Side-chain replacements in a nanobody directed at a bacterial sulfurtransferase

The target is a bacterial sulfurtransferase with the sequence: METTMTQSIESFPNAPAGWTPDQAVKIAKEENIELTDDHWQLIIALQEYYTKVEVPKLRQVKDALNEKFHSKGGVKYLHQVIPGGPIAAGCKMAGLEIPAGAVDKSFGSVA

The starting binder is a nanobody with the sequence: EVQLVESGGGVVQPGGSLRLSCAASGFDSSRGPMYWYRQAAGIERELIASINSNGRAWYVDSVKGRFTISRDNSENTMYLQMNSLRAEDTGLYYCARVGVSSVLLSDIYRRIRWYWGQGTLVTVSS

Modelled complex:
Amino acid sequence: METTMTQSIESFPNAPAGWTPDQAVKIAKEENIELTDDHWQLIIALQEYYTKVEVPKLRQVKDALNEKFHSKGGVKYLHQVIPGGPIAAGCKMAGLEIPAGAVDKSFGSVA
Amino acid sequence: EVQLVESGGGVVQPGGSLRLSCAASGFDSSRGPMYWYRQAAGIERELIASINSNGRAWYVDSVKGRFTISRDNSENTMYLQMNSLRAEDTGLYYCARVGVSSVLLSDIYRRIRWYWGQGTLVTVSS
């Protein structure tokens, strides 16, 4: 019921150059995702992790998200938030390269 | 209160240079990207350059190599050095910032708020 916390708002401290939040909104609409706080926290978490490694691998991204979202159930919870695959869609919305293996065209699986 | 004020616009001949400044207040200057947009007459506002908190820059192809964006987080100020100006660079130049609320609200799209300056006019004419 308190809304006075907005003045210290996180403003994407690790955003890639050229990225805007409007790009994330556009991608969410194209993928039929209704953006919530969890989606923005996923975007922020991915942007942060990509500053720590040069070539993130799928396992590394999963491990980082499991740690970051541990209290909510990790990547399993994120699959509930984005059923079509939180890592591929999250990276697209965050302006980041999708790690190899997040979209497996041969088997139709999505991470 | 968040305010953005551009300055440094003016009239120059083709090939000339200008340096634009954007002073920001009321915003945590150490956080998030800052943007330059431009708007020519009859055209939608377009993103031309951005700089993230680490100082890394992005430019639209039409200005790449001619414009340089920089920021001074200690003074909450962003700059755009414009060299080799052309007639097509004429327009209003806006600085912009974006914020996102950490407060949980049911209105997803109201969480993103853009802050704009009033613009500074750049005219490149012979």

Residues are numbered sequentially along each chain, not by an antibody scheme. The site lies in the N-terminal part of the target and comprises a short strand from S8 to E10, a loop from S11 to T20, the helical residues P21 and D22, and a nearby helical patch bearing D37 and W40. In the starting complex, the binder's CDR1 and CDR2 lie along the loop, while CDR3 reaches the strand and the helices. All structures and effects on binding described here are computed predictions, not measurements. Each step alters the running best, which at first is the starting binder.

The first step is S102Y, at a CDR3 serine that only grazes target M5. Predicted binding by the S102Y variant resembles that of the running best, and the serine stays. The tyrosine brushes target M5, T6 and S8, while binder V100 loses its packing against target F12. The ring seems to find no firm seat at this edge of the site.

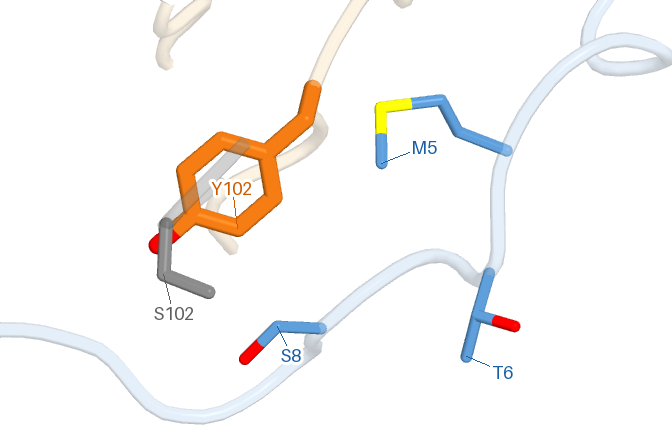
S102Y beside target M5, T6 and S8, with the old side chain in gray overlaid on the new pose, the new side chain in orange and target residues in blue. Each close-up shows one of several predicted models, with close polar atoms joined by dashes; a bond that most other predictions lack is treated as absent in the text.

The next step combines S50E and S53T in CDR2, where the serines form hydrogen bonds to the target backbone at G18 and P13, respectively. The pair is predicted to disfavor complex formation strongly and is dropped. No reliable pose emerges for the variant. A long, charged glutamate may fit poorly where a small hydroxyl met the backbone, but its effect cannot be separated from that of the threonine.

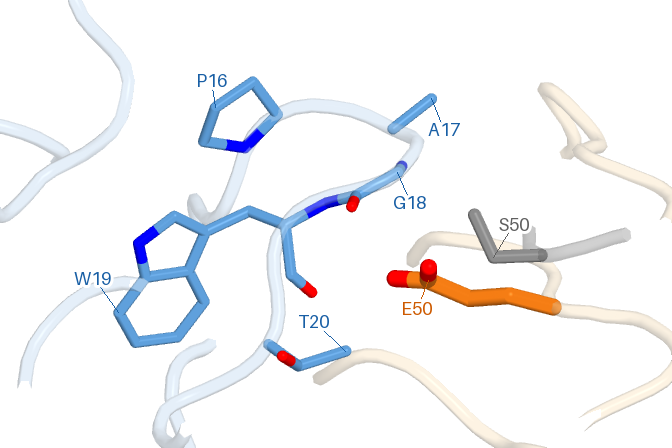
S50E with the target loop from P16 to T20.

V100I enlarges a CDR3 valine that packs against target E10 and F12 and shares a main-chain hydrogen bond with E10. With V100I, the binder is expected to bind the target more avidly, and this variant becomes the running best. The isoleucine keeps the hydrogen bond and rests against target F12 and W40. Elsewhere, binder F27 gains packing with target I9, and binder R31 with target P13. The extra carbon probably fills the space beside the aromatic rings while preserving the branched shape of valine.

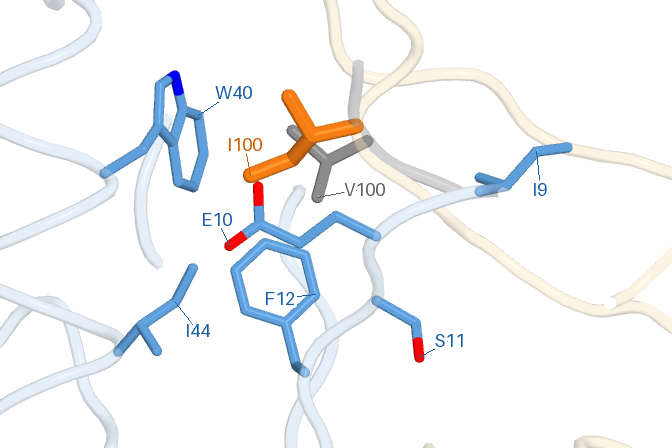
V100I among target E10, F12, W40 and I44.

S50L puts a leucine in place of the serine that bonds to the backbone of target G18. Seemingly, the variant's modelled affinity is far lower than that of the running best, so the serine is retained. The binder adopts a different pose, with L50 against target P21 and W40. The original arrangement probably needs a small polar group here, and new hydrophobic contacts do not make up for losing that arrangement.

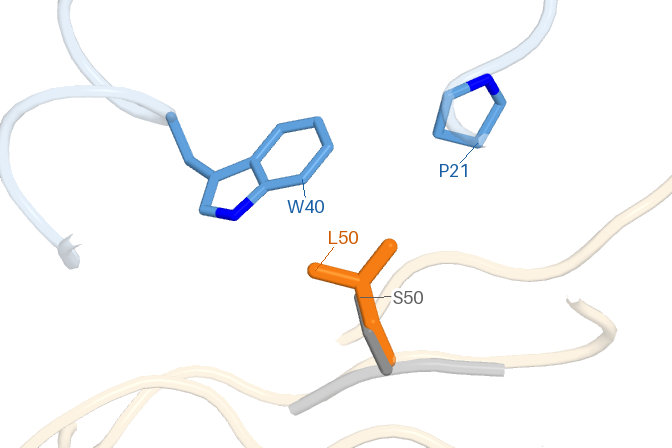
S50L with target P21 and W40, the old binder overlaid on the new pose.

R31S and I100S are made together. Binder R31 bonds through its backbone to target S11 and lies against P13, while binder I100 contacts target F12 and W40 and the main chain of E10. Computed binding by the double variant trails that of the running best, and neither replacement is kept. S31 retains the backbone bond and adds a side-chain bond to target S11, and S100 bonds to target E10, but the packing at both positions and the main-chain pairing with E10 are gone. The new polar contacts apparently repay less than was given up.

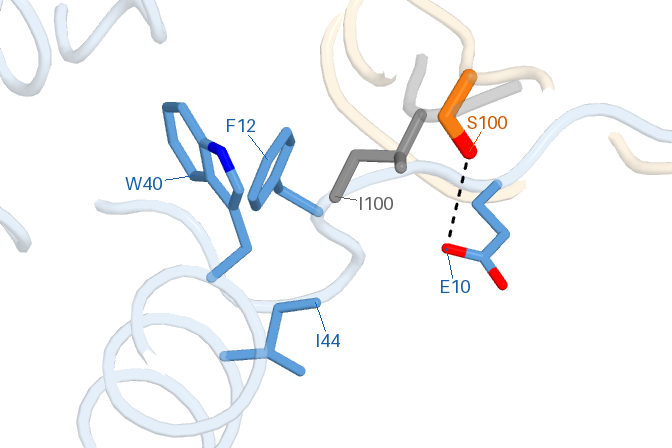
I100S with target E10, F12, W40 and I44.

In CDR1, F27H changes a ring that rests on target I9, and G32V adds a side chain to a glycine that skims target S11, F12 and P13. In the prediction, the pair likely disfavors complex formation, and it is set aside. H27 has no stable contact, and V32 only grazes target S11. Binder R31 also loses its hold on target S11 and P13, as does binder P33 on target F12. This suggests a disturbance spreading along CDR1, for which either replacement could be responsible.

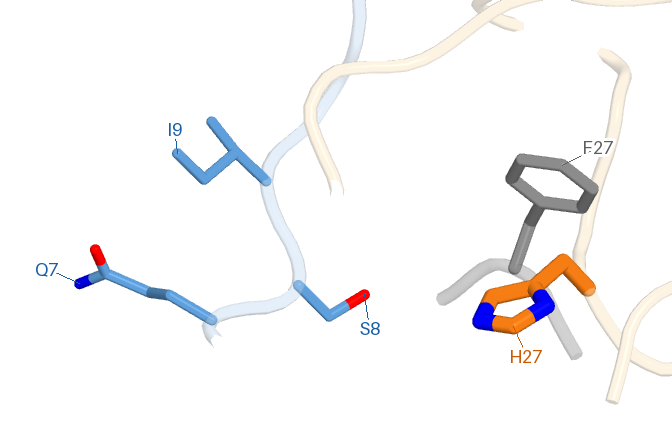
F27H near target Q7, S8 and I9.

I112D replaces a CDR3 isoleucine that sits against target F12, P21 and W40. With I112D, the binder is predicted to bind much less avidly, and the running best stands. The variant cannot be placed on the target with confidence. A carboxylate is costly to strip of water, and these largely nonpolar rings would presumably offer it little in return.

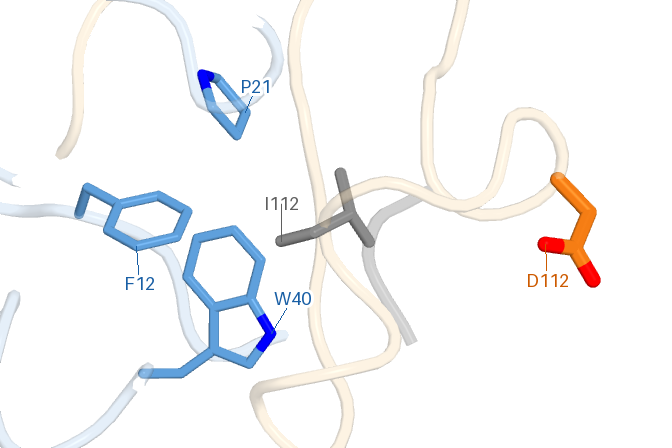
I112D overlaid on the earlier pose, with target F12, P21 and W40.

R110Y exchanges a CDR3 arginine that forms salt bridges with target E10 and D37 and also packs against D37. The variant's computed affinity seems about the same as that of the running best, which keeps its arginine. The tyrosine lies against target D37, W40 and Q41 and hydrogen-bonds to Q41, while binder F27 loses contact with target I9. Ring packing and a neutral hydrogen bond may roughly balance the lost charge pairing.

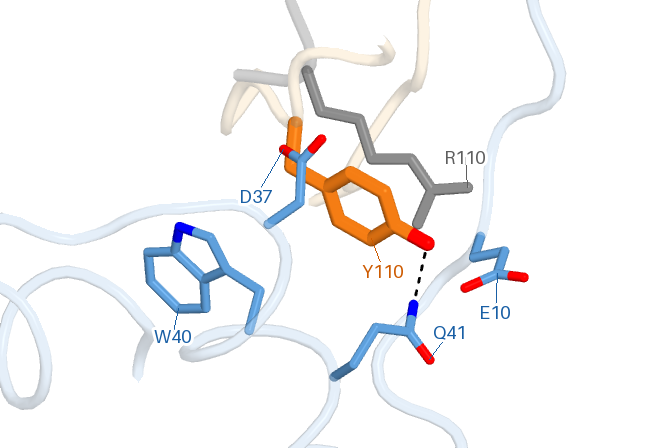
R110Y with target E10, D37, W40 and Q41.

Y35E alters a CDR1 tyrosine that bonds to the backbone of target W19 and leans on T20. Predicted binding by the Y35E variant trails far behind that of the running best, and the tyrosine stays. The glutamate scarcely reaches target T20 and P21, and the pose shifts. Binder F27 and D28 pick up contacts with target S11 and I9, respectively, but binder R31, P33 and S50 lose theirs with target S11, F12 and G18. The tyrosine probably helps hold the binder in register with the target loop.

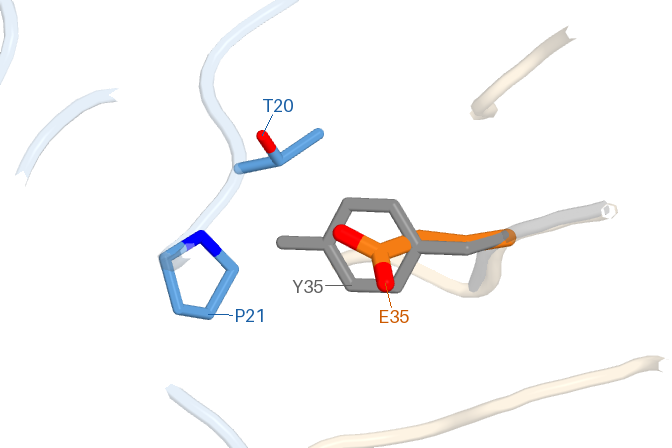
Y35E with target T20 and P21, the old binder overlaid on the new pose.

Y35D and I112L change both the tyrosine at target W19 and T20 and the isoleucine at target F12, P21 and W40. Together they are computed to disfavor complex formation greatly, and they are not carried forward. There is no dependable pose from which to read contacts. Aspartate lacks the reach and ring of tyrosine, which is a plausible cause, although the leucine may contribute.

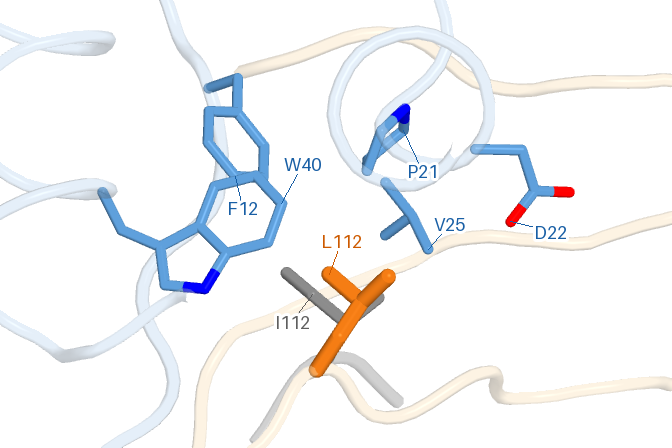
I112L with target F12, P21, D22, V25 and W40.

L105M concerns a CDR3 leucine with no persistent target contact. With L105M, the modelled binder may well bind much as before, and the leucine is kept. The methionine lightly touches target M5, and binder F27 no longer packs against target I9. An exchange of similar side chains at the periphery seems to matter little.

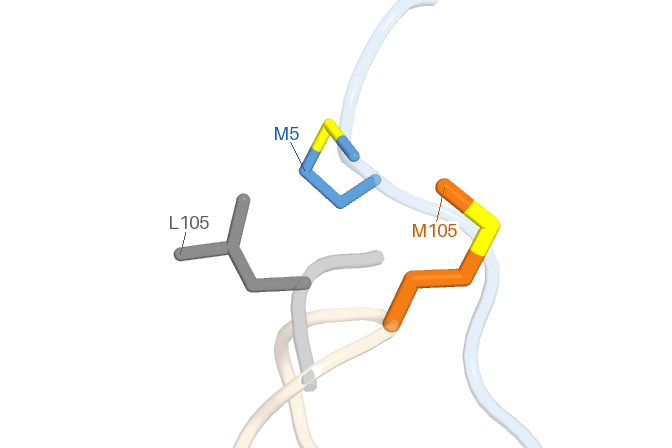
L105M beside target M5.

W58F reduces the size of a CDR2 ring that covers target A17 and G18. Seemingly, the variant's predicted affinity matches that of the running best, which is unchanged. The phenylalanine covers the same residues, so a smaller aromatic face appears sufficient for this stretch of the loop.

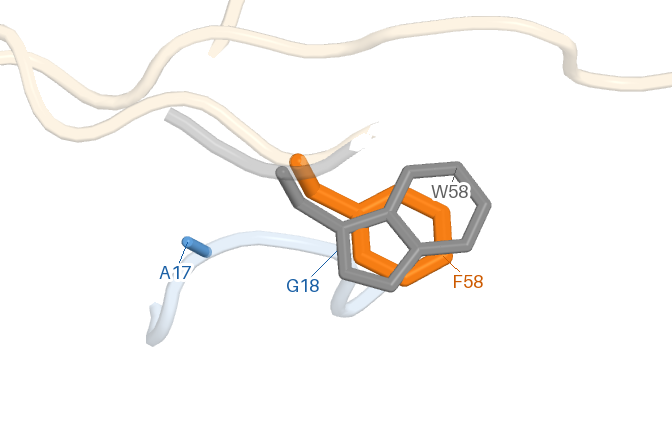
W58F with target A17 and G18.

Y35H places histidine at the position that bonds to the backbone of target W19 and packs against T20. Modelled binding by the Y35H variant falls far short of that of the running best, and the replacement is dropped. No trustworthy pose is obtained. Histidine is aromatic and can form hydrogen bonds, but it is shorter than tyrosine. Taken with the acidic variants, this suggests that the site needs a ring that delivers its hydroxyl at a particular distance.

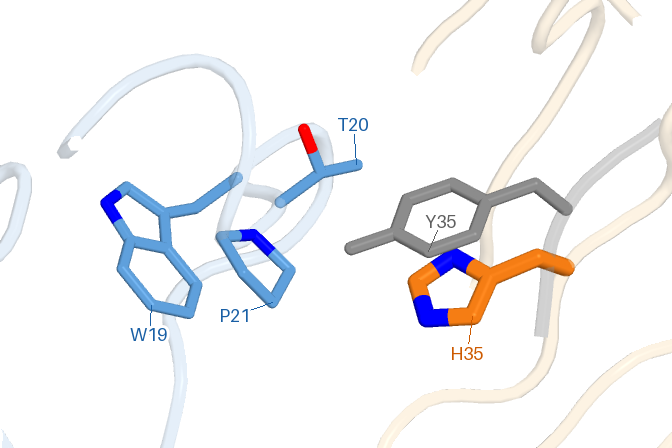
Y35H with target W19, T20 and P21.

V98I and I112L act on CDR3 residues that both touch target P21, with I112 also meeting target F12 and W40. As modelled, the pair likely disfavors complex formation, and it is not adopted. I98 now reaches target F12 as well as P21, and L112 keeps the partners of the isoleucine, so the contacts do not explain the decline. Subtle crowding is possible. The loss is milder than when I112L accompanies Y35D, which points to the aspartate as the larger burden in that step.

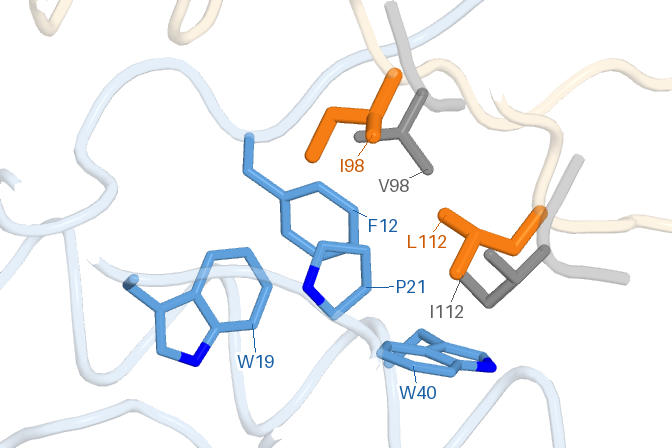
V98I and I112L around target F12, W19, P21 and W40.

S29F in CDR1 and L104S in CDR3 replace residues that make no lasting contact with the target. With both, the binder is expected to bind more avidly, and the double variant becomes the running best. Neither new side chain engages the target steadily, although the backbone hydrogen bond to target S11 passes from binder R31 to binder V98. The contacts leave the gain unexplained. An effect on loop conformation is conceivable, and neither replacement can be credited alone.

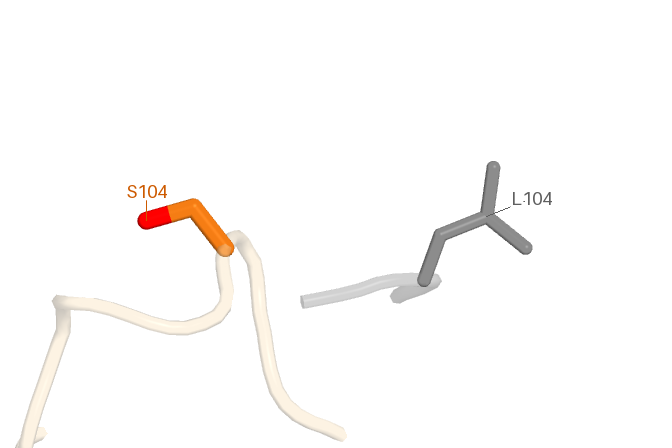
L104S, the old binder overlaid on the new pose, with no target residue near enough to be drawn.

I100V is next paired with I108F. Binder I100 packs against target E10, F12 and W40 and pairs with the main chain of E10, while binder I108 rests on target T36 and pairs with the main chain of D37. The variant's computed affinity appears lower than that of the running best, and both isoleucines stay. V100 still touches target F12 and W40, but F108 only brushes target D37. The main-chain pairings disappear, along with the bond from binder V98 to target S11. The earlier preference for isoleucine at 100 suggests that the valine bears some of the cost.

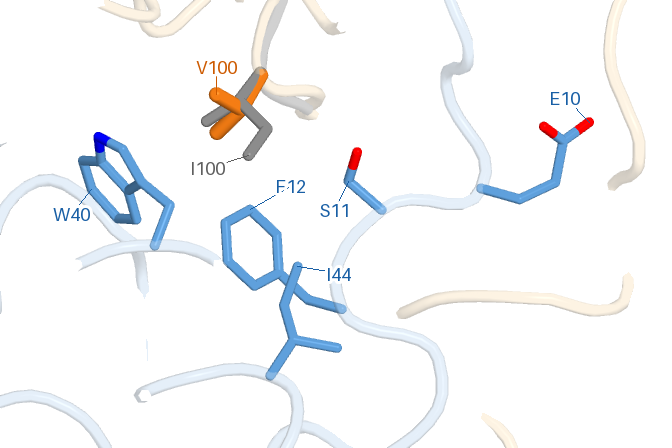
I100V with target E10, S11, F12, W40 and I44.

I108L moves the branch point of the side chain that rests on target T36, in a residue whose backbone bonds to that of target D37. Predicted binding by the I108L variant is close to that of the running best, which is retained. The leucine has no stable contact, but binder S102 gains a main-chain hydrogen bond with target S8. Either this bond compensates or the contacts of I108 contribute little.

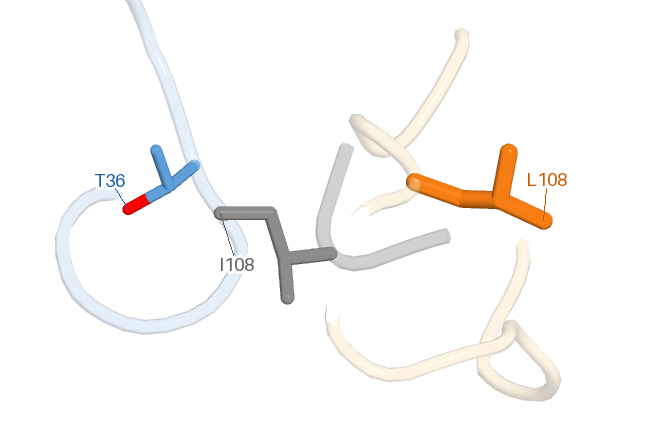
I108L beside target T36.

V98I and I100V swap the side chains of nearby CDR3 positions. V98 touches target P21 and bonds through its backbone to target S11, and I100 engages target E10, F12 and W40. The swap is predicted to disfavor complex formation and is not kept. I98 adds packing against target F12 but loses the bond to S11, and V100 merely skims target S8, I9 and S11. Binder N52 gains contact with target A17, whereas binder P33 loses target F12 and binder I108 loses its bond to target D37. Since total side-chain volume is unchanged, its placement is probably what matters.

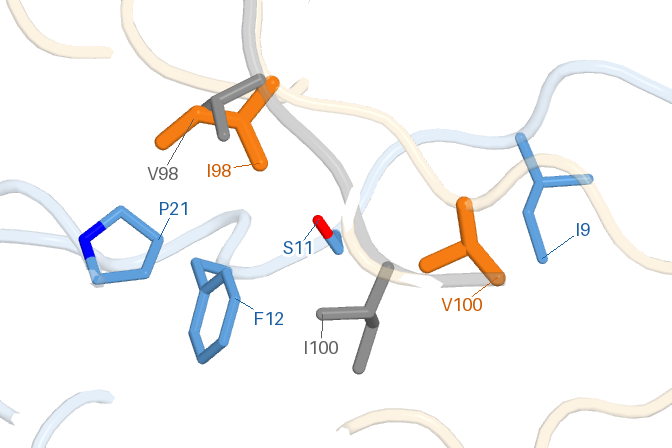
V98I and I100V with target I9, S11, F12 and P21, the old binder overlaid on the new pose.

N52A shortens a CDR2 asparagine that bonds to the backbone of target A15 in the starting complex but only grazes target A15, P16 and A17 in the running best. With N52A, the binder is predicted to bind more avidly, and the replacement is kept. The alanine packs against target A17, and the backbone bond to target S11 returns from binder V98 to binder R31. A methyl group likely suits this small nonpolar surface better than an amide without a steady hydrogen-bonding partner.

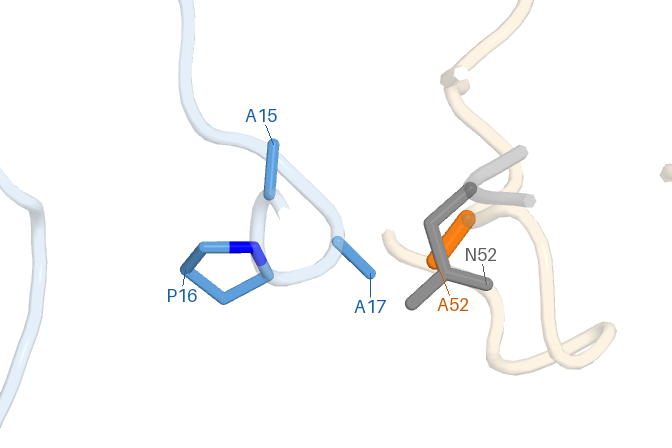
N52A with target A15, P16 and A17.

The best design overall carries S29F, N52A, V100I and L104S. Its predicted binding is far better than that of the starting binder, and its interface is modelled with confidence. Its sequence is: EVQLVESGGGVVQPGGSLRLSCAASGFDFSRGPMYWYRQAAGIERELIASIASNGRAWYVDSVKGRFTISRDNSENTMYLQMNSLRAEDTGLYYCARVGISSVSLSDIYRRIRWYWGQGTLVTVSS

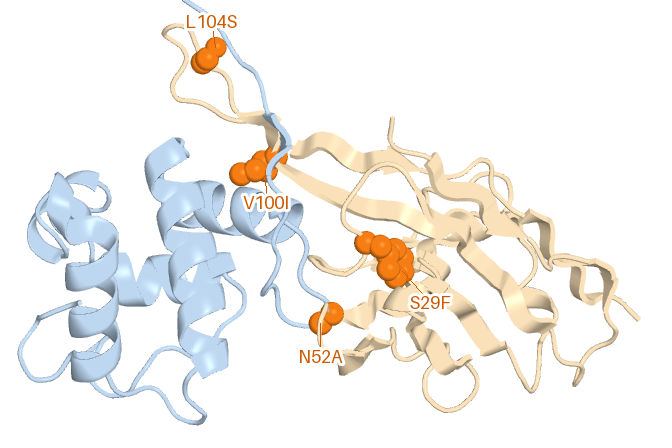
The whole final complex, with the target in pale blue, the binder in pale orange and the side chains that differ from the start as orange spheres.

The predictions favor a binder that meets the backbone of the target loop with well-placed hydroxyl groups. These come from tyrosine at binder position 35, facing target W19, and serine at 50, facing target G18. Binder S53 makes a similar bond to target P13, though it is never varied alone. Against target A17, alanine is preferred to asparagine at binder position 52, and either tryptophan or phenylalanine serves at 58.

At the nonpolar patch of target F12, P21 and W40, the favored binder combination is valine at 98 with isoleucine at 100 and 112. Binder W114 bonds to target D22 alongside, and binder Y109 to target E34, but neither is tested by replacement. Binder positions 102, 105, 108 and 110 each tolerate a single replacement without gain, and F29 with S104 is favored as a pair for reasons the contacts do not reveal. The predictions argue against shorter or acidic side chains at 35, bulk at 50, a negative charge at 112, smaller residues at 100, and the combination of F27H with G32V.